Minibinder variants against archaemetzincin

The target was archaemetzincin from Nitrososphaerota.

Target sequence: MRKLRVIRSTVLGSIAEDVAERIKEVYRLDVTVDEGTFSVTPQSFNALRRQHNAVSLAEILSKMKGDDELLLALVDVDIYAPGLNYCFGIALKGVAVVSTYRLDPKFYGLPHDESLYRERIIKEACHEVGHLLGLQHCHEPKCVMRFSNWIYDTDVKGYMPCARCLKKLR

Starting binder sequence: QNRDTLAGHKEELKGMIRDMMEEFADHPEGVAIMSAMLDAVDAATSHDELDEITKALYVLYRALE

Predicted structure:
Amino acid sequence: MRKLRVIRSTVLGSIAEDVAERIKEVYRLDVTVDEGTFSVTPQSFNALRRQHNAVSLAEILSKMKGDDELLLALVDVDIYAPGLNYCFGIALKGVAVVSTYRLDPKFYGLPHDESLYRERIIKEACHEVGHLLGLQHCHEPKCVMRFSNWIYDTDVKGYMPCARCLKKLR
Amino acid sequence: QNRDTLAGHKEELKGMIRDMMEEFADHPEGVAIMSAMLDAVDAATSHDELDEITKALYVLYRALE
């Protein structure tokens, strides 16, 4: 069973543990959650954009992880990938990065909503971990591997890969 | 994912608005508001302005669902 380690850059209540539990159910990985928080490196920060480059951040984290583990980082900073104005997450070199910044209902001017915030983080985490396991984007509307262009897309899809995507996992 | 140029960001946001107009075509008041949002996208001069329109589109979606 492959190992996945979950780390977080901010206190998220029970959300990191809820994410870990859902990933165990969906992907049958050996998932652990680090105690405490880590500091997001300034090396990936783009001051003109006020965002972190997600590729740089994931590459830096990939050098710090163990060779025999996958890493999921839940970060509270806004991120982008080259060619994009923002993204919710990225997966590369055994690392998934999920930004909670634009997943928080408060980003949209709505009241605090812990349940919606948790649900969104779970969906994005399951999406990026699916990429780490070799899944590609899927066109099935409810499949977690459907690409989310904006938060509406995340809200309407499920947290599970569809049957076709699940069959692609060995 | 939105393009990182202003023009690209506008094109993606207009696509999102048009998709939503189709989804809620049976709400003519909502469609009228979304049509006005298309004009606001064209007039926008920054990614920050476009992000505010995206937030407004999401709030409208929650009212129509």
């Amino acid at each position: 069973m492959r190992k996945l380690r979950v780390i977080r850059s901010t206190v998220l209540g029970s959300i990191a543990e809820d994410v870990a539990e859902r990933i165990k159910e969906v992907y049958r990985l050996d998932v652990t959650v680090d105690e405490g928080t880590f500091s997001v490196t300034p090396q990936s920060f783009n001051a003109l954009r006020r965002q972190h480059n997600a590729v740089s951040l994931a590459e830096i984290l990939s050098k710090m992880k163990g060779d025999d583990e996958l890493l999921l980082a839940l970060v509270d900073v806004d991120i982008y990938a080259p060619g994009l104005n923002y993204c919710f997450g990225i997966a590369l070199k055994g690392v998934a990065v999920v930004s909670t910044y634009r997943l928080d209902p408060k980003f949209y001017g709505l009241p605090h909503d812990e349940s919606l915030y948790r649900e969104r983080i779970i969906k994005e985490a399951c999406h990026e971990v699916g990429h780490l396991l070799g899944l590609q984007h899927c066109h099935e509307p409810k499949c977690v591997m459907r690409f989310s262009n904006w938060i509406y897309d995340t809200d309407v899809k499920g947290y599970m890969p569809c049957a076709r995507c699940l069959k692609k996992l060995r | 994912q939105n393009r990182d140029t202003l023009a690209g960001h506008k094109e993606e946001l207009k696509g999102m608005i048009r998709d939503m107009m189709e989804e809620f075509a049976d709400h003519p008041e909502g469609v009228a508001i979304m049509s006005a949002m298309l004009d606001a996208v064209d007039a926008a001069t920054s990614h920050d302005e476009l992000d505010e329109i995206t937030k407004a589109l999401y709030v409208l979606y929650r009212a129509l669902e």

All complexes were modelled, and every binding outcome was predicted from them rather than measured.

The starting binder was the first template, meaning the best design so far, on which each variant was built and against which it was judged. The first swap was leucine 57 to serine, in binder helix 3, where the leucine lay against target Trp150. With this swap, the binder was predicted to bind worse. The complex could not be modelled reliably, but a small polar serine probably left the indole ring poorly covered.

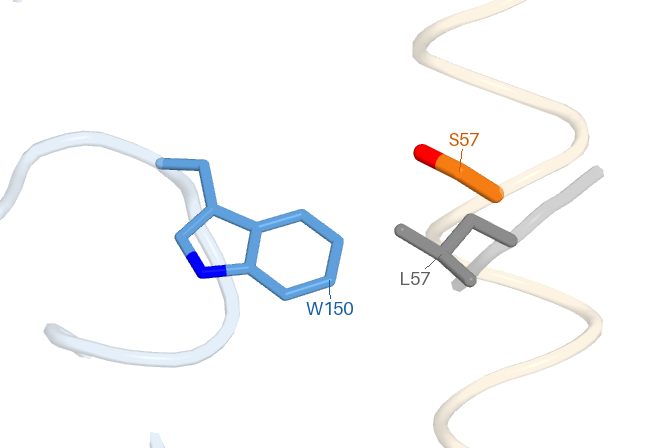
Leucine 57 to serine beside target Trp150, with the old side chain gray, the new one orange and target residues blue. Only one of the repeated predictions is pictured each time, with dashes for its possible hydrogen bonds; the discussion ignores those that don't recur across predictions.

Lysine 55 to tryptophan replaced a helix 3 residue that rested on target Phe107 and Tyr108 and hydrogen-bonded to the Phe107 backbone. The swap weakened predicted binding. No dependable binding arrangement emerged; a rigid indole may have been unable to follow the slender lysine's path to the backbone.

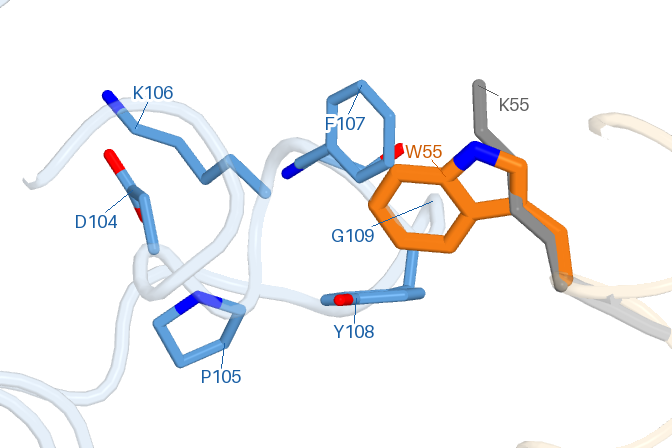
Lysine 55 to tryptophan, overlaid on the template's pose, near target Phe107 and Tyr108.

Lysine 55 to valine changed the same contact with target Phe107 and Tyr108. This variant was expected to bind more weakly than the template. Its placement was also uncertain. Since both a larger and a smaller residue lost ground, the site probably suited lysine's flexible reach and terminal hydrogen-bond donor.

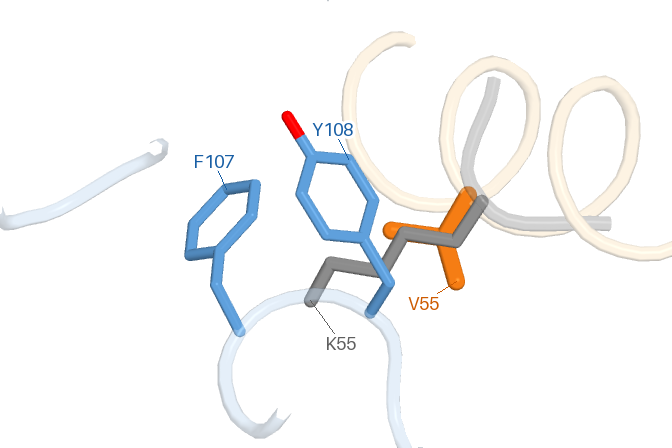
Lysine 55 to valine, with target Phe107 and Tyr108.

Glutamate 12 to arginine altered a helix 1 residue that only grazed target Asn149. The computed binding call was essentially no change, and the template stayed. Arg12 hydrogen-bonded to target Asn85 and Asn149 and to the backbones of Tyr86 and Asn149, and leaned on Tyr86, while binder His47 stopped packing against Asn85. The new bonds may only have repaid the cost of stripping water from polar groups and fixing a flexible side chain.

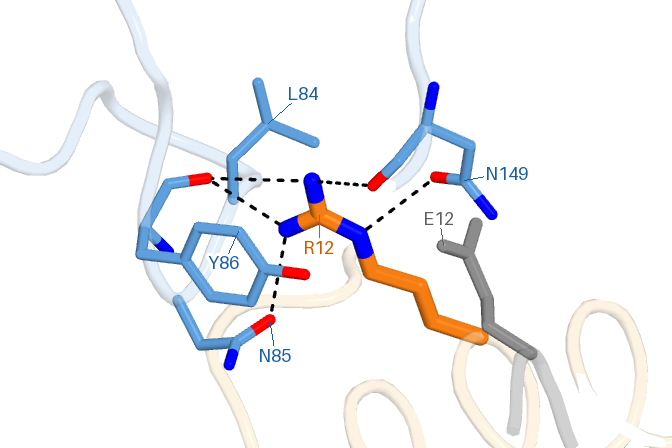
Glutamate 12 to arginine, with target Asn85, Tyr86 and Asn149.

Histidine 47 to lysine replaced a helix 3 ring that touched and hydrogen-bonded to target Asn85. With lysine there, the binder was predicted to bind worse. The model was too uncertain to show contacts, though a positive charge near target Arg49 and Arg50 could have been unfavorable.

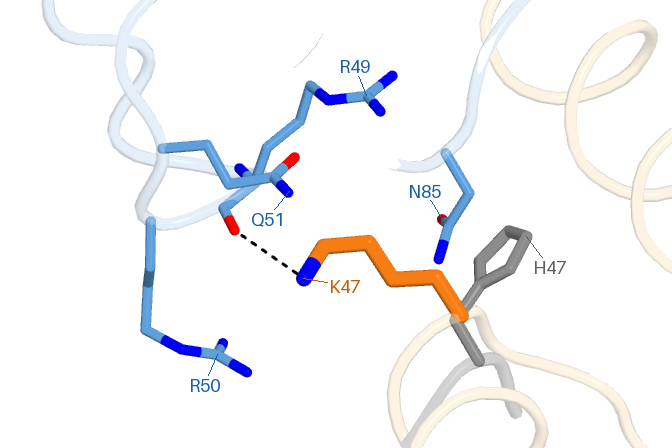
Histidine 47 to lysine, with target Arg49, Arg50 and Asn85.

Asparagine 2 to methionine fell in the binder's N-terminal loop, where the asparagine made only glancing contact with target Gly83. The swap left predicted binding about the same and was not kept. Met2 settled against target Tyr86, and binder Glu23 gained a hydrogen bond to target Tyr152. These added contacts did not explain the neutral result.

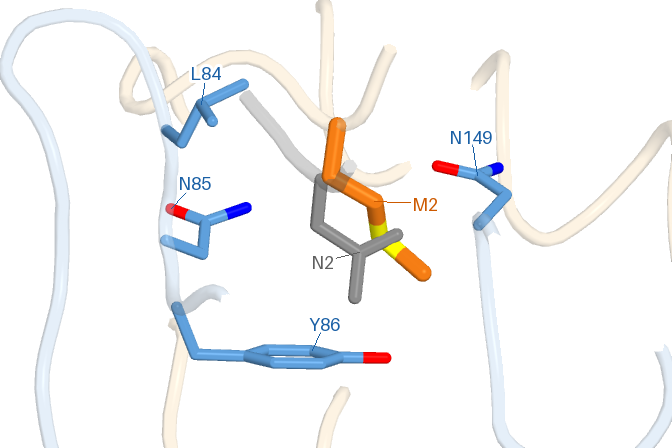
Asparagine 2 to methionine, with target Leu84, Asn85 and Tyr86.

Aspartate 51 to glutamine changed the helix 3 residue that formed a salt bridge with target Arg102. The variant was expected to bind more weakly than the template. It could not be placed with confidence. Glutamine can hydrogen-bond but is neutral, so loss of the charge pairing was the likely cause.

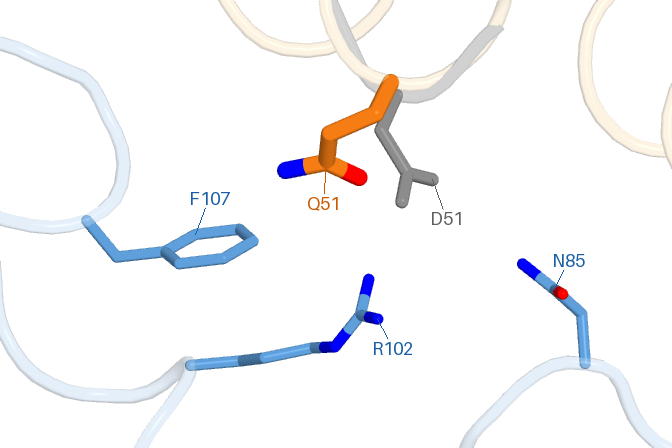
Aspartate 51 to glutamine, overlaid on the template's pose, near target Asn85, Arg102 and Phe107.

Tyrosine 58 to arginine replaced a helix 3 residue that nestled among target Tyr108, Leu110 and Ile151 and hydrogen-bonded to Arg120 and Asp155. The computed call was a loss. No trustworthy complex resulted. Arginine probably filled this largely hydrophobic pocket poorly and brought a like charge toward Arg120.

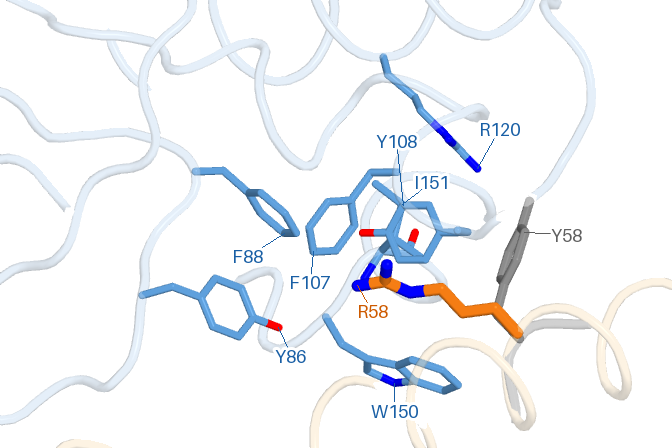
Tyrosine 58 to arginine, overlaid on the template's pose, near target Tyr108, Arg120 and Ile151.

Methionine 16 to isoleucine changed a helix 1 contact with target Trp150. With this swap, the binder was predicted to bind better, and the variant became the template. Ile16 kept the Trp150 contact and also reached target Asn149. Its compact, branched side chain may have fitted more snugly, with less flexibility to lose on binding.

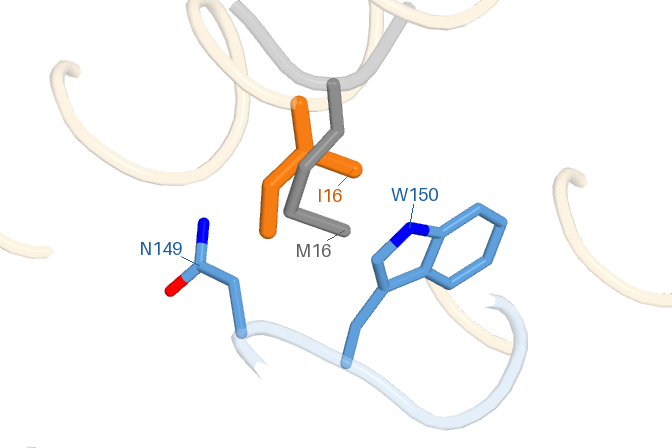
Methionine 16 to isoleucine, with target Asn149 and Trp150.

Aspartate 4 to leucine replaced a binder loop residue that formed a salt bridge with target Arg49, hydrogen-bonded to the Gly83 backbone and touched Gly83 and Leu84. The swap weakened modelled binding. Leu4 lay against Arg49 and Leu84 without the polar bonds, and binder His47 lost its hydrogen bond to target Asn85. Nonpolar contact apparently could not substitute for the carboxylate.

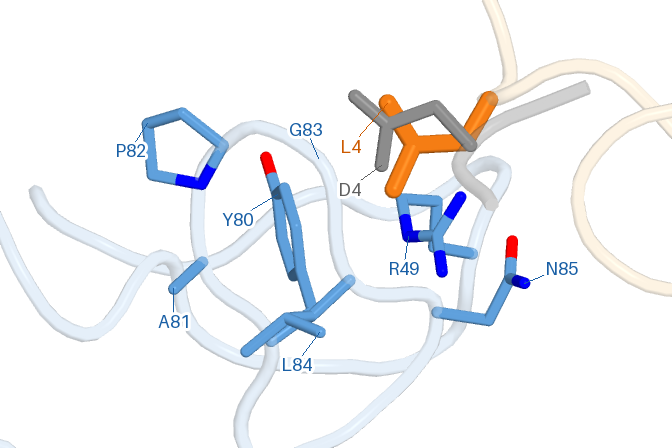
Aspartate 4 to leucine, with target Arg49, Gly83 and Leu84.

Methionine 20 to leucine altered a helix 1 side chain spanning target Trp150 and Tyr152. This variant was expected to bind less tightly than the template. Leu20 touched only Trp150, and binder Ile16 lost contact with target Asn149. Leucine was probably too short to bridge the rings.

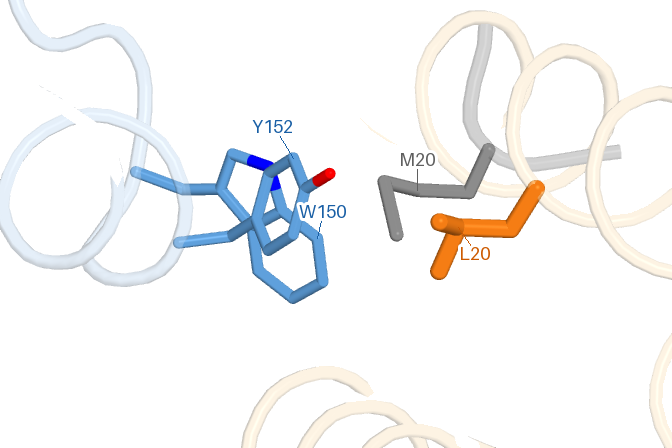
Methionine 20 to leucine, with target Trp150 and Tyr152.

Glutamate 12 to tryptophan replaced a residue that, in this template, hydrogen-bonded to target Asn149. The computed call was a large gain, and the variant became the template. Trp12 also bonded to Asn149, while packing against target Tyr86, Asn149 and Trp150. Binder Arg3 now touched and hydrogen-bonded to target Asn85, although binder His47 lost its bond there and Ile16 its Asn149 contact. Given arginine's neutral result on the earlier template, broad aromatic packing seemed more valuable here than extra hydrogen bonds.

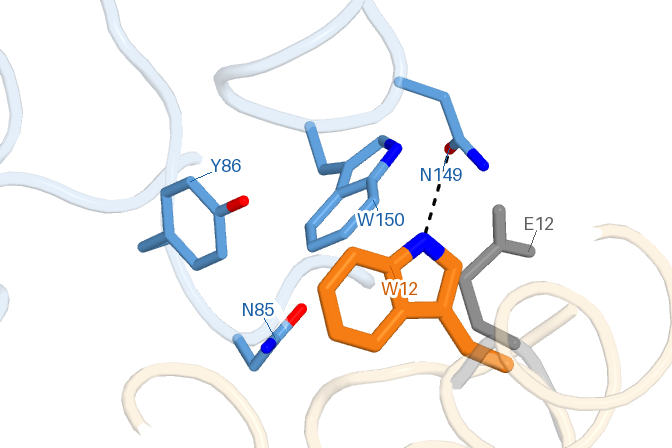
Glutamate 12 to tryptophan, with target Tyr86, Asn149 and Trp150.

Leucine 57 to tyrosine returned to the helix 3 contact with target Trp150. With tyrosine there, the binder was predicted to bind far worse. Tyr57 still met Trp150, and binder Tyr61 gained a hydrogen bond to target Tyr152, so the contacts did not explain the drop. Together with the serine result, it suggested a space sized for a medium nonpolar residue.

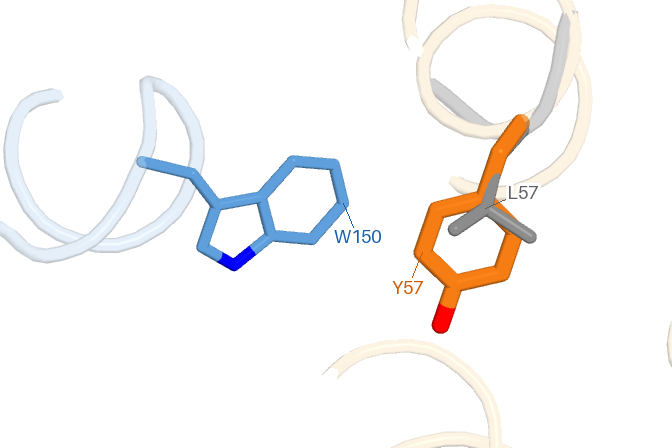
Leucine 57 to tyrosine, with target Trp150.

Arginine 3 to alanine shortened a binder loop residue that lay along target Leu84 and Asn85, hydrogen-bonded to Asn85 and shared a backbone-to-backbone hydrogen bond with Gly83. The swap weakened predicted binding. Ala3 only brushed those residues. Binder Asn2 gained contact with Leu84 and bonds to the target's Asn85 and Tyr86 backbones, apparently too little to replace arginine's hold on the loop.

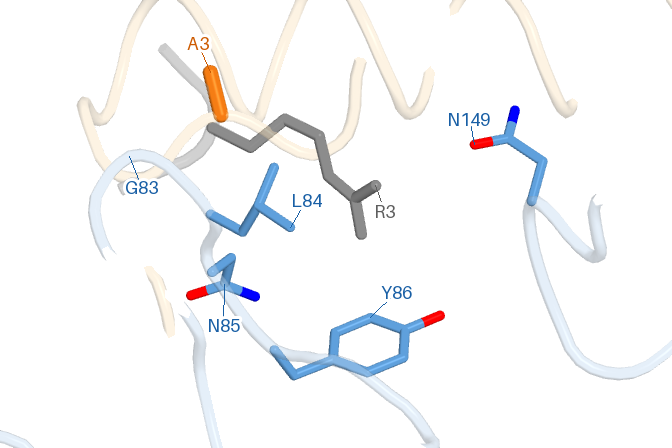
Arginine 3 to alanine, with target Gly83, Leu84 and Asn85.

Glutamate 23 to lysine reversed the charge of a helix 1 residue with no lasting target contact. The variant was expected to bind more tightly and became the template. Lys23 rested against target Tyr152, though binder Tyr58 lost its hydrogen bond to target Asp155. Lysine's long hydrocarbon stem and positive tip probably suited the aromatic ring better than a carboxylate did.

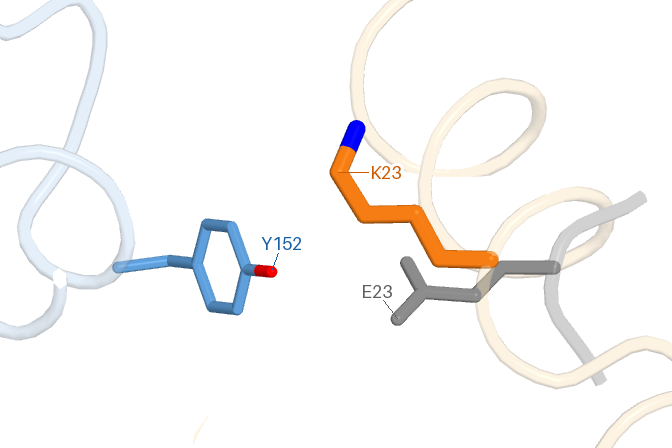
Glutamate 23 to lysine, with target Tyr152.

Tyrosine 61 to valine changed a helix 3 residue that leaned on target Tyr152. The computed call was a gain, and the swap joined the template. Val61 kept that contact, binder Tyr58 reached target Trp150 and regained its bond to Asp155, and binder Glu65 hydrogen-bonded to Tyr152. The smaller side chain may have let its neighbors settle closer to the target.

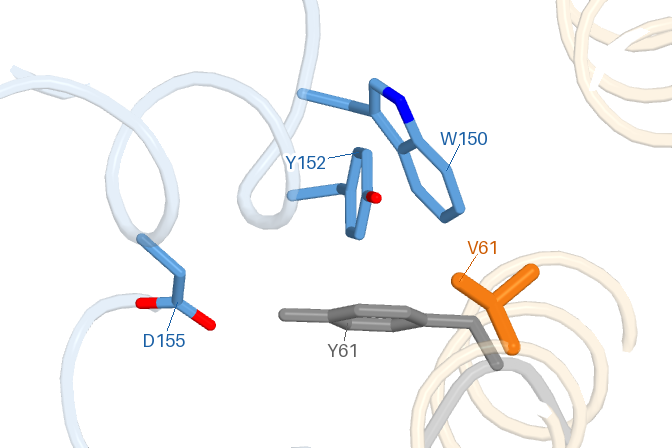
Tyrosine 61 to valine, with target Trp150, Tyr152 and Asp155.

Isoleucine 16 to tyrosine replaced a helix 1 residue that sat against target Trp150. The swap greatly weakened predicted binding. Tyr16 touched target Asn149 and Trp150, but binder Trp12 lost its hydrogen bond to Asn149. The bulky ring probably crowded a site that accommodated methionine or isoleucine.

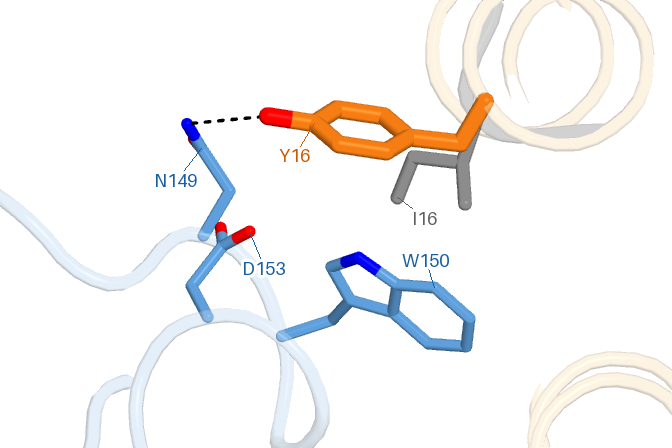
Isoleucine 16 to tyrosine, with target Asn149, Trp150 and Asp153.

The best design combined glutamate 12 to tryptophan, methionine 16 to isoleucine, glutamate 23 to lysine and tyrosine 61 to valine. It was predicted to bind far better than the starting binder, and its interface was modelled with confidence.

Final binder sequence: QNRDTLAGHKEWLKGIIRDMMEKFADHPEGVAIMSAMLDAVDAATSHDELDEITKALYVLVRALE

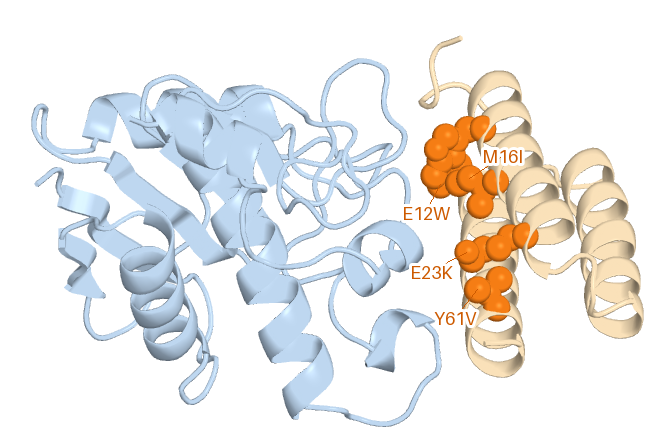
The final complex, with the target pale blue, the binder pale orange and side chains that differ from the start as orange spheres.

Overall, the predictions favored a closely fitted, mostly nonpolar surface around target Trp150 and Tyr152. On the binder, that meant a large aromatic at position 12, medium aliphatic residues at 16 and 57, methionine's reach at 20, lysine at 23 and a compact valine at 61. They also favored keeping the surrounding polar anchors: binder Arg3 on target Asn85, binder Asp4 and Asp51 paired with target Arg49 and Arg102 respectively, binder Lys55 reaching the target's Phe107 backbone, and binder Tyr58 supplying both a ring and a hydroxyl to its pocket.

The predictions disfavored tyrosine at binder positions 16 and 57, serine at 57, shorter side chains at 3, 20 and 55, tryptophan at 55, neutral replacements for the acids at 4 and 51, and positive charge at 47 or 58. Added contacts alone, as with binder Arg12 or Met2, did not ensure better predicted binding.